Design review of a minibinder against a Clostridiaceae DUF4375 protein

The target, a DUF4375 domain-containing protein from Clostridiaceae, or possibly one domain of it: MEKETCNIICIEKDQERNAIIELTENEDTVTIKFSVGELVLTKEGDNYFETLIKLREELEKMDIKLLCKGCCKNVYPSGMLLNMGAGRNAYTLIYGEQAKRNSLVDIFDTCLLDEYATIQEQSEYFENWILSLRR

The starting design, a 90-residue minibinder: MRRFLKRIGDYAVYIEKTKNGNFFFFFENDDEMLVLNVKADEDLSDDELLRIIREFMAENEEFREMYEELGLTEEELAEILVKELRKYFQ

Structure prediction before any mutation:
């Protein structure tokens, strides 16, 4: 069992708050425990990116924006990356450019509020990126 | 929804069909995700599908590097992709 703690800023009601993110990795599962103030949310899944999606579904209902790379508009993993390293890495996508190694980021690295996107906006950016690769 | 097609070398190859008749082929390995975007439908002949796919690859240096590393010609890879597309047209 591997355990890691990250401090990540989240935005709630236009205020910055420090969230504690506990990452636990067991044989076939990962766990993300999110804590800010009295709020505690725990999600489990097969990899960190998809488990982060489960957490984001709850945070979006509460209008809480978690400022990490996995929540950035232009960051998305391949299917291969979801199985490798438990889904910790994803590509930073640039329109018109294929996704290569030098664009990989850790999804729990900090991002800027300007980079934040909802799950739907992130998915839409990925689809538009694919379309930008025409020709 | 992305469907796995086959493994070629160290690449896992997936296909996804959009409602607008576009097909996306994803070539994924440890450190890259290459995407081939093809507009196709079941009324196109195999020759037309081959031409469309090959034109995309000819304009994309990453695909040439990939198929040469895999020991395939452009035509050989395109033929594989057309066969996989035909499975979608049923």
């Amino acid at each position: 069992m591997e355990k890691e703690t990250c401090n990540i800023i989240c935005i709630e009601k236009d205020q910055e708050r420090n969230a504690i993110i506990e990452l636990t990795e067991n044989e076939d599962t990962v766990t993300i425990k999110f804590s800010v103030g009295e709020l505690v949310l725990t999600k489990e899944g097969d990899n960190y990116f998809e488990t982060l999606i489960k957490l984001r579904e709850e945070l979006e209902k509460m209008d809480i924006k978690l400022l990490c790379k996995g929540c950035c508009k232009n960051v998305y993993p391949s299917g291969m990356l979801l199985n490798m390293g438990a889904g910790r890495n994803a590509y930073t996508l640039i329109y018109g450019e294929q996704a290569k190694r030098n664009s990989l980021v850790d999804i729990f690295d900090t991002c800027l509020l300007d980079e934040y996107a909802t799950i739907q906006e992130q998915s839409e950016y990925f689809e538009n990126w694919i379309l930008s690769l025409r020709r | 929804m992305r469907r796995f097609l086959k493994r070629i070398g160290d690449y896992a190859v997936y296909i996804e069909k959009t409602k607008n008749g576009n097909f996306f082929f994803f070539f994924e390995n440890d450190d890259e995700m290459l995407v081939l975007n093809v507009k196709a439908d079941e009324d196109l002949s195999d020759d037309e599908l081959l031409r469309i796919i090959r034109e995309f690859m000819a304009e994309n240096e990453e695909f040439r590097e990939m198929y040469e590393e895999l020991g395939l010609t452009e035509e050989e890879l395109a033929e594989i992709l057309v066969k996989e597309l035909r499975k979608y047209f049923q």

The site on the target combines a helical surface carrying Phe126, Trp129, Ile130 and Leu133, a loop running from Gln98 to Lys100, and a patch around Ser78, Met80 and Tyr91. Lys100, Arg101, Arg134 and Arg135 supply positive charge. The binder lays its third and fourth strands across this surface, with further contacts from its helices. No experiment stands behind this review: all structures and binding outcomes are computed.

Each step is compared with the template, the best design so far, which at first is the starting design. Changes are always in the binder.

Outcome of Asp31→Ser with Asn37→His: the predicted stability of the complex is about unchanged. Ser31 gives up a salt bridge to the target's Arg101 but keeps the backbone hydrogen bond to it and adds one to Tyr91. His37 rests against Arg134, which Asn37 only grazes. The salt bridge appears dispensable here, and the template stays.

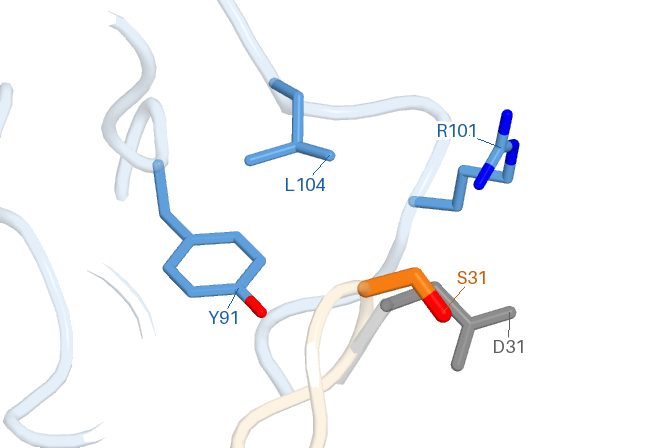
Asp31→Ser beside Tyr91, Arg101 and Leu104, with the old side chain gray, the new one orange and target residues blue. The close-ups each come from a single predicted structure, whose polar contacts are dashed; some don't hold up in repeat predictions, and the text doesn't count them.

Phe24→Asn and Leu34→Arg, within the binding region, have a roughly neutral influence on predicted binding. Asn24 holds on to the target's Ile130 but loses Leu131, while Arg34 lies against Gln98 as leucine does. New hydrogen bonds from the binder's Asn60 and Glu62 to the target backbone may offset the lost ring. Neither change is kept.

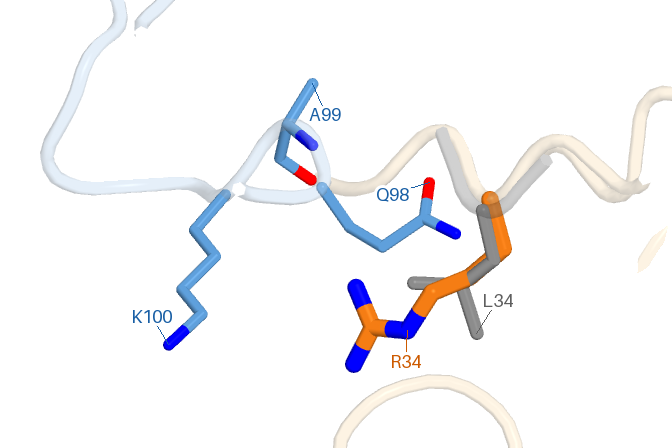
Leu34→Arg near the target's Gln98, Ala99 and Lys100.

For the variant with Glu32→Thr and Phe56→Ile, the interface is predicted to bind about the same. Position 32 bonds to the target's Tyr91 through its backbone, which threonine can do equally well. Ile56 trades the phenylalanine's contacts with Leu133 and Arg134 for one with Arg135. The template stands.

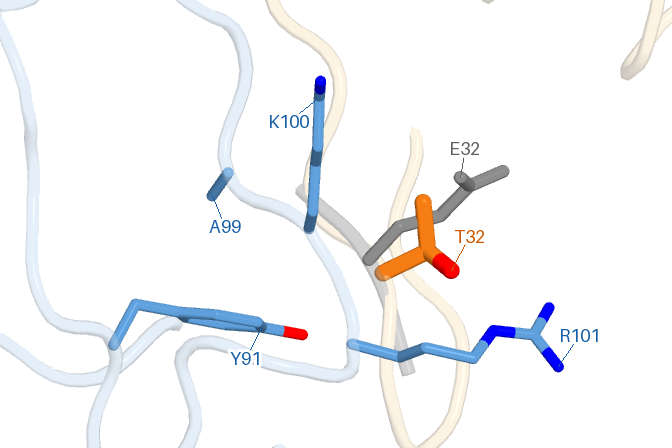
Glu32→Thr with the target's Tyr91, Ala99, Lys100 and Arg101.

The complex with Asp30→Tyr and Val35→Gln is predicted to bind far less tightly than the template, and the binder cannot be placed reliably. In the template, Asp30 touches the target's Met84, while Val35 sits against Trp129 and Leu133 and bonds to Gln98 through its backbone. A longer, polar glutamine plausibly suits that greasy surface poorly, though the bulky tyrosine may also contribute. Both are dropped.

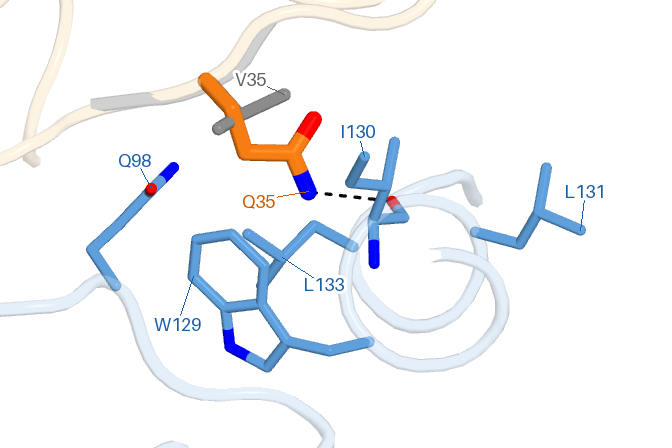
Val35→Gln among the target's Gln98, Trp129, Ile130 and Leu133.

Looking at Met33→Ile with Asn37→Asp, the computed verdict is strongly unfavorable, with no dependable binding geometry. Met33 reaches the target's Ser78, Tyr91, Ala99, Phe126 and Trp129, and pairs its backbone with Ala99. Isoleucine is also hydrophobic, but it is shorter and branches near the backbone, so it may not fit the same space. Asn37 is marginal by comparison, making position 33 the likelier cause. The template is retained.

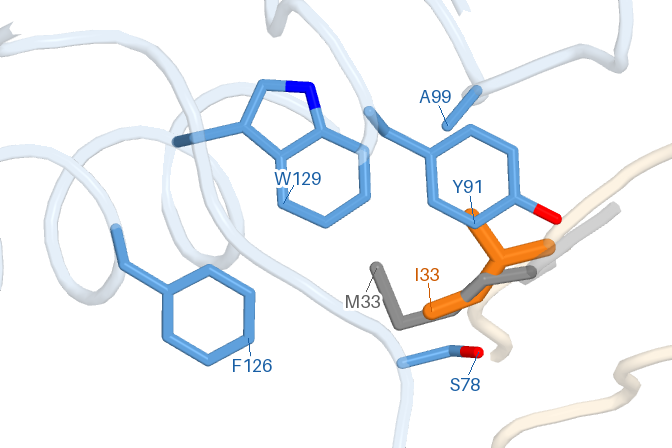
Met33→Ile with the target's Ser78, Tyr91, Ala99, Phe126 and Trp129.

Next come Glu28→Met and Met33→Glu. The predicted call is greatly reduced binding, without a trustworthy pose. Glu28 hydrogen-bonds to the backbone of the target's Gly79 and Met80, a job methionine does poorly, while Glu33 would bring a charge into aromatic surroundings. Either mismatch could account for the result, and neither change survives.

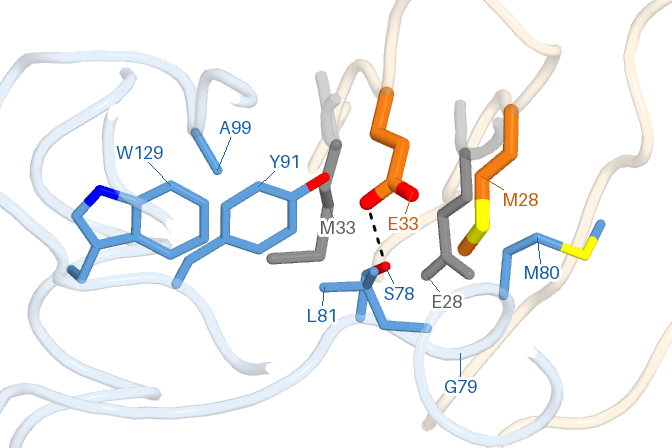
Met33→Glu and Glu28→Met near the target's Ser78, Gly79, Met80, Tyr91 and Trp129.

Outcome of Glu28→Asp with Leu34→His: the modelled complex is severely destabilized, and its arrangement is uncertain. Aspartate keeps the acid that meets the target's Gly79 and Met80, but shortens its reach. Histidine puts a ring where Leu34 touches Gln98. This step cannot separate the two, and the template remains.

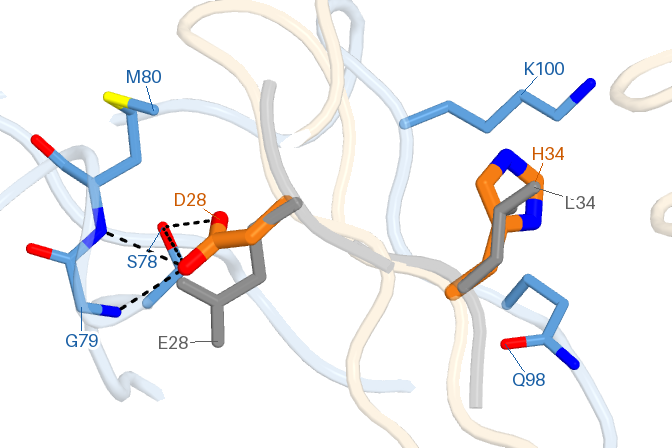
Glu28→Asp and Leu34→His with the target's Ser78, Gly79, Met80, Gln98 and Lys100.

Arg7→Val and Asn37→Asp have little net influence on predicted binding. Val7 loses a glancing contact with the target's Met80, and Asp37 forms a salt bridge with Arg134. Elsewhere, the binder's Glu32 replaces Glu62 as the partner of the target's Lys100. The pair is not adopted, but the tolerance of Asp37 points more firmly to Met33→Ile as the source of the earlier loss.

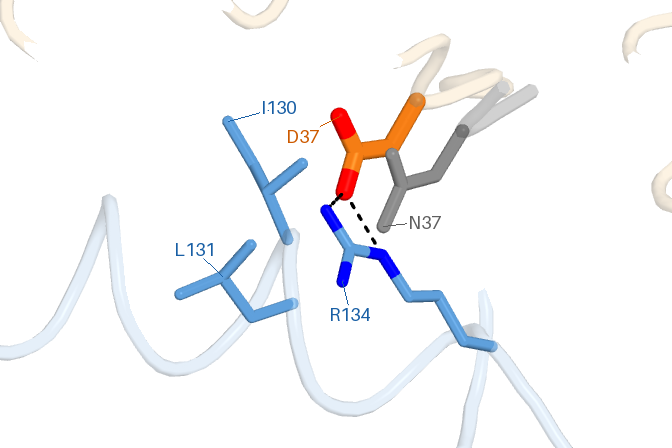
Asn37→Asp beside the target's Ile130, Leu131 and Arg134.

For the variant with Asp30→Tyr and Met33→Pro, the interface is predicted to bind much worse, and no credible pose emerges. Proline lacks both methionine's reach and the backbone amide hydrogen used in strand pairing, so it probably upsets the link to the target's Ala99. Tyr30, replacing the aspartate beside Met84, again shares a step with another suspect, leaving its own effect unknown. Both are discarded.

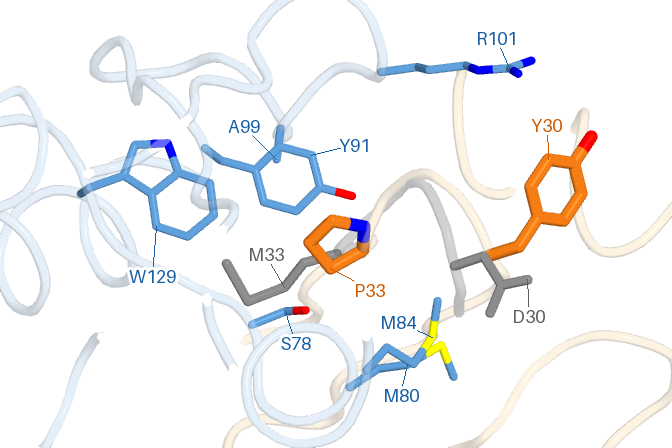
Met33→Pro and Asp30→Tyr near the target's Met84, Tyr91, Ala99 and Trp129.

The complex with Asp31→Leu and Val35→Leu is predicted to bind less tightly than the template, with its geometry unresolved. Leu31 cannot form a salt bridge with the target's Arg101, although the serine variant manages without one. Leu35 remains hydrophobic but is larger than valine, suggesting limited room against Trp129 and Leu133. The template holds.

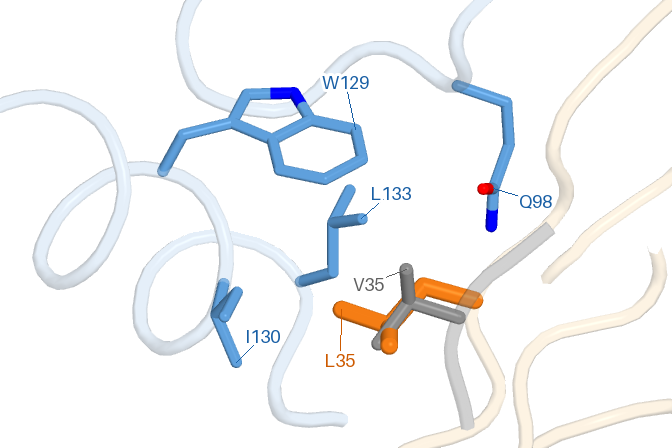
Val35→Leu facing the target's Gln98, Trp129, Ile130 and Leu133.

Looking at Leu34→Tyr with Val35→Met, the predicted verdict is very unfavorable, and the binder finds no reliable position. Tyrosine adds a ring beside the target's Gln98, and methionine lengthens the side chain facing Trp129 and Leu133. Every replacement of Val35 tried is larger and lacks its strand-favoring branch at the beta carbon, which may matter, though none is tested alone. Neither change is carried forward.

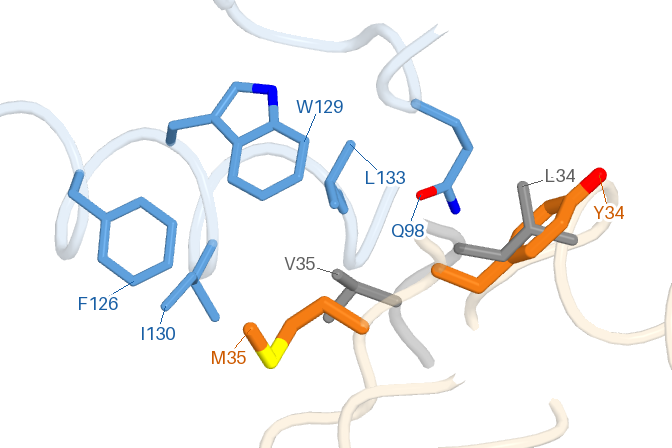
Val35→Met and Leu34→Tyr near the target's Gln98, Trp129, Ile130 and Leu133.

Now consider Glu28→Asp with Glu59→Ser. The predicted call is essentially no effect on binding. Asp28 preserves the hydrogen bonds to the backbone of the target's Gly79 and Met80, while Ser59 nearly loses touch with Arg135. The template stays. Since the shorter acid serves here, Leu34→His becomes the main suspect in its earlier pairing with Asp28, although the contacts do not explain why histidine would fare worse than arginine.

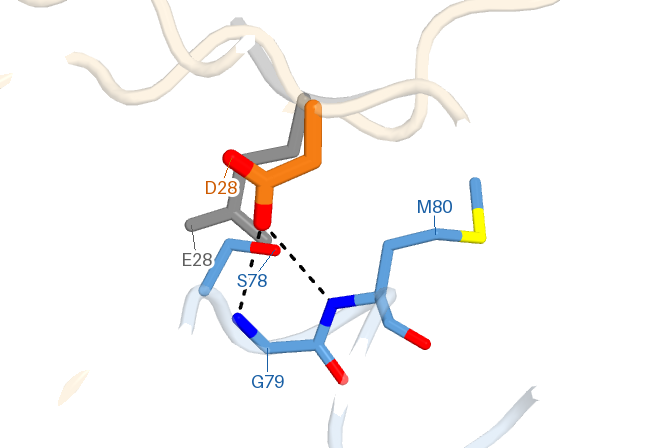
Glu28→Asp against the target's Ser78, Gly79 and Met80.

Outcome of Glu32→Leu with Met33→Glu: the complex is predicted to be much less stable, with no well-defined pose. Position 32 meets the target's Tyr91 through its backbone and has already accepted threonine. The more probable cause is again the loss of Met33, with a carboxylate directed toward Phe126 and Trp129. Both changes are set aside.

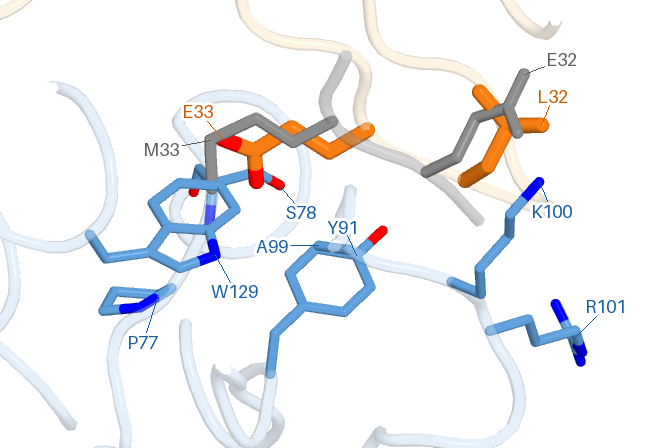
Met33→Glu and Glu32→Leu near the target's Tyr91, Ala99, Lys100 and Trp129.

Arg2→Trp and Asp31→Ser disfavor predicted binding and leave the binder's placement in doubt. Ser31 is tolerated in the first step, so suspicion falls on Trp2. Arg2 only brushes the target's Ser78, Gly79 and Phe126. A rigid indole might crowd that edge, but such faint contacts do not settle the matter. The template is unchanged.

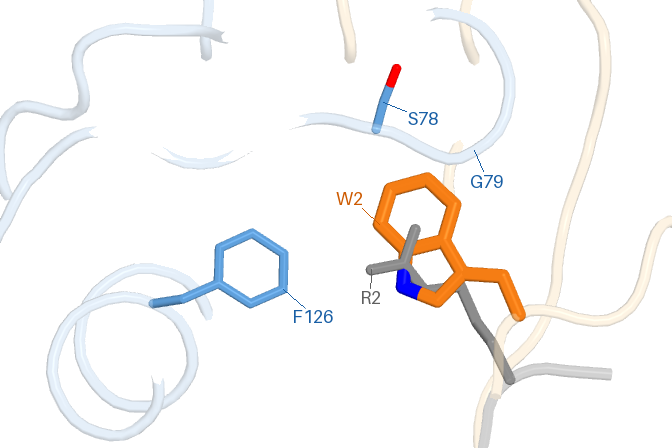
Arg2→Trp near the target's Ser78, Gly79 and Phe126.

For the variant with Ala12→Glu and Phe24→Trp, the interface is predicted to bind far better. Glu12 lies against the target's Met80, which alanine scarcely reaches. Trp24 keeps Ile130 and exchanges Leu131 for Glu127. The binder's Phe26 also meets the target's Phe126, and Asn60 gains hydrogen bonds to Gln98 and the Leu133 backbone. Larger side chains may fill out both regions, but the credit cannot be divided, particularly since the small Asn24 is tolerated too. This variant becomes the template.

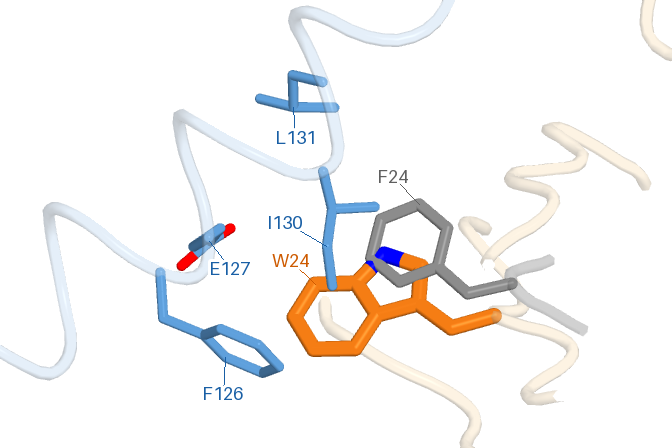
Phe24→Trp over the target's Phe126, Glu127, Ile130 and Leu131.

The complex with Arg2→Glu and Glu28→Arg is predicted to bind far less tightly than this new template. Glu2 gains a hydrogen bond to the target's Tyr76 and touches Leu81. Arg28 lies against Leu81 and Leu82, abandoning the bonds to the Gly79 and Met80 backbone. The binder's Glu12 also loses Met80, and Met33 loses Ser78. Backbone amides at that spot probably need an acceptor, which glutamate and aspartate offer and arginine does not. Both changes are dropped.

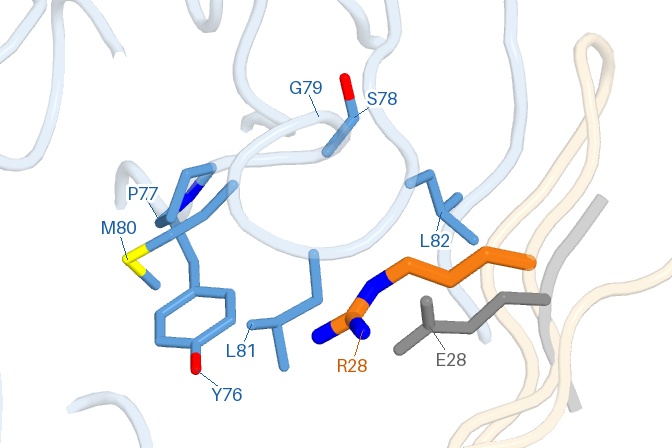
Glu28→Arg along the target's stretch from Tyr76 to Leu82.

Looking at Asn22→Asp with Asn60→Tyr, the computed verdict is favorable. Asn22 has no consistent partner, whereas Asp22 forms a salt bridge with the target's Arg134. Tyr60 gives up the hydrogen bond to Gln98 but lies against both Gln98 and Leu133, still bonding to the latter's backbone. Together these gains seem to outweigh the binder's Phe26 losing Phe126 and its Lys39 coming close to the like-charged Arg134. Both changes join the template.

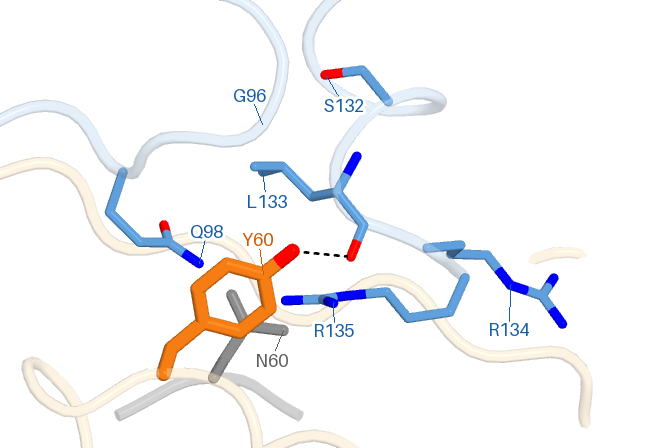
Asn60→Tyr beside the target's Gln98, Leu133, Arg134 and Arg135.

Then there is Glu32→Lys with Glu59→Gln. The predicted call is enhanced binding. Lys32 retains the backbone bond to the target's Tyr91 and settles against Lys100, perhaps through the hydrocarbon portions of the two side chains. Gln59 stays on Arg135 but loses the salt bridge that Glu59 makes in the current template, and the binder's Asn37 gains a hydrogen bond to Arg134. Charge pairing would suggest the opposite result, and the contacts explain it only partly. Both changes are kept.

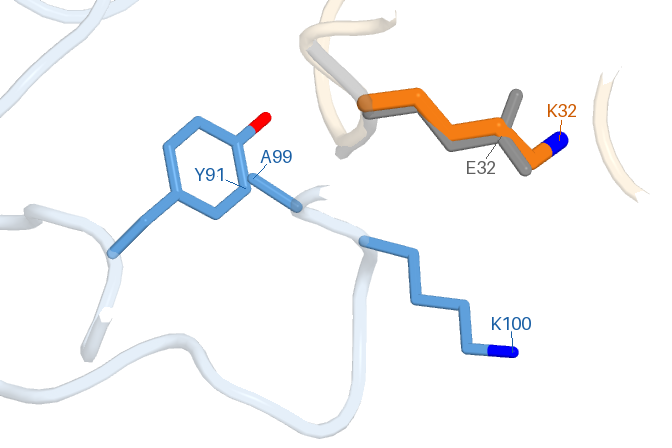
Glu32→Lys with the target's Tyr91, Ala99 and Lys100.

The best design overall carries Ala12→Glu, Asn22→Asp, Phe24→Trp, Glu32→Lys, Glu59→Gln and Asn60→Tyr. It is predicted to bind far better than the start, through a confidently modelled interface.

Its sequence: MRRFLKRIGDYEVYIEKTKNGDFWFFFENDDKMLVLNVKADEDLSDDELLRIIREFMAQYEEFREMYEELGLTEEELAEILVKELRKYFQ

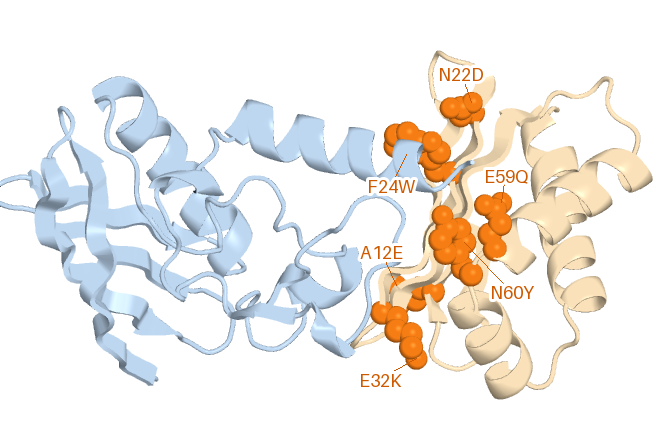
The whole final complex, with the target pale blue, the binder pale orange and side chains that differ from the start as orange spheres.

For this target, the predictions favor a binder strand whose backbone bonds to Tyr91, Gln98, Ala99 and Arg101. On that strand, binder position 33 appears to need methionine's long, flexible, nonpolar side chain, and position 35 a compact valine against the target's Trp129 and Leu133. Position 28 is best kept acidic, facing the backbone of Gly79 and Met80.

Around that core, the predictions favor Trp24 over the target's Ile130 together with Glu12 at Met80, Asp22 at Arg134 together with Tyr60 at Leu133, and Lys32 together with Gln59. Each is supported only as a pair. Positions 31, 37 and 56 allow some variation, and an added salt bridge does not reliably improve predicted binding.

The changes to avoid are branched, charged or proline replacements at 33, larger residues at 35, and loss of the acid at 28. Rings at 2, 30 and 34 also deserve caution, although they appear only alongside other changes.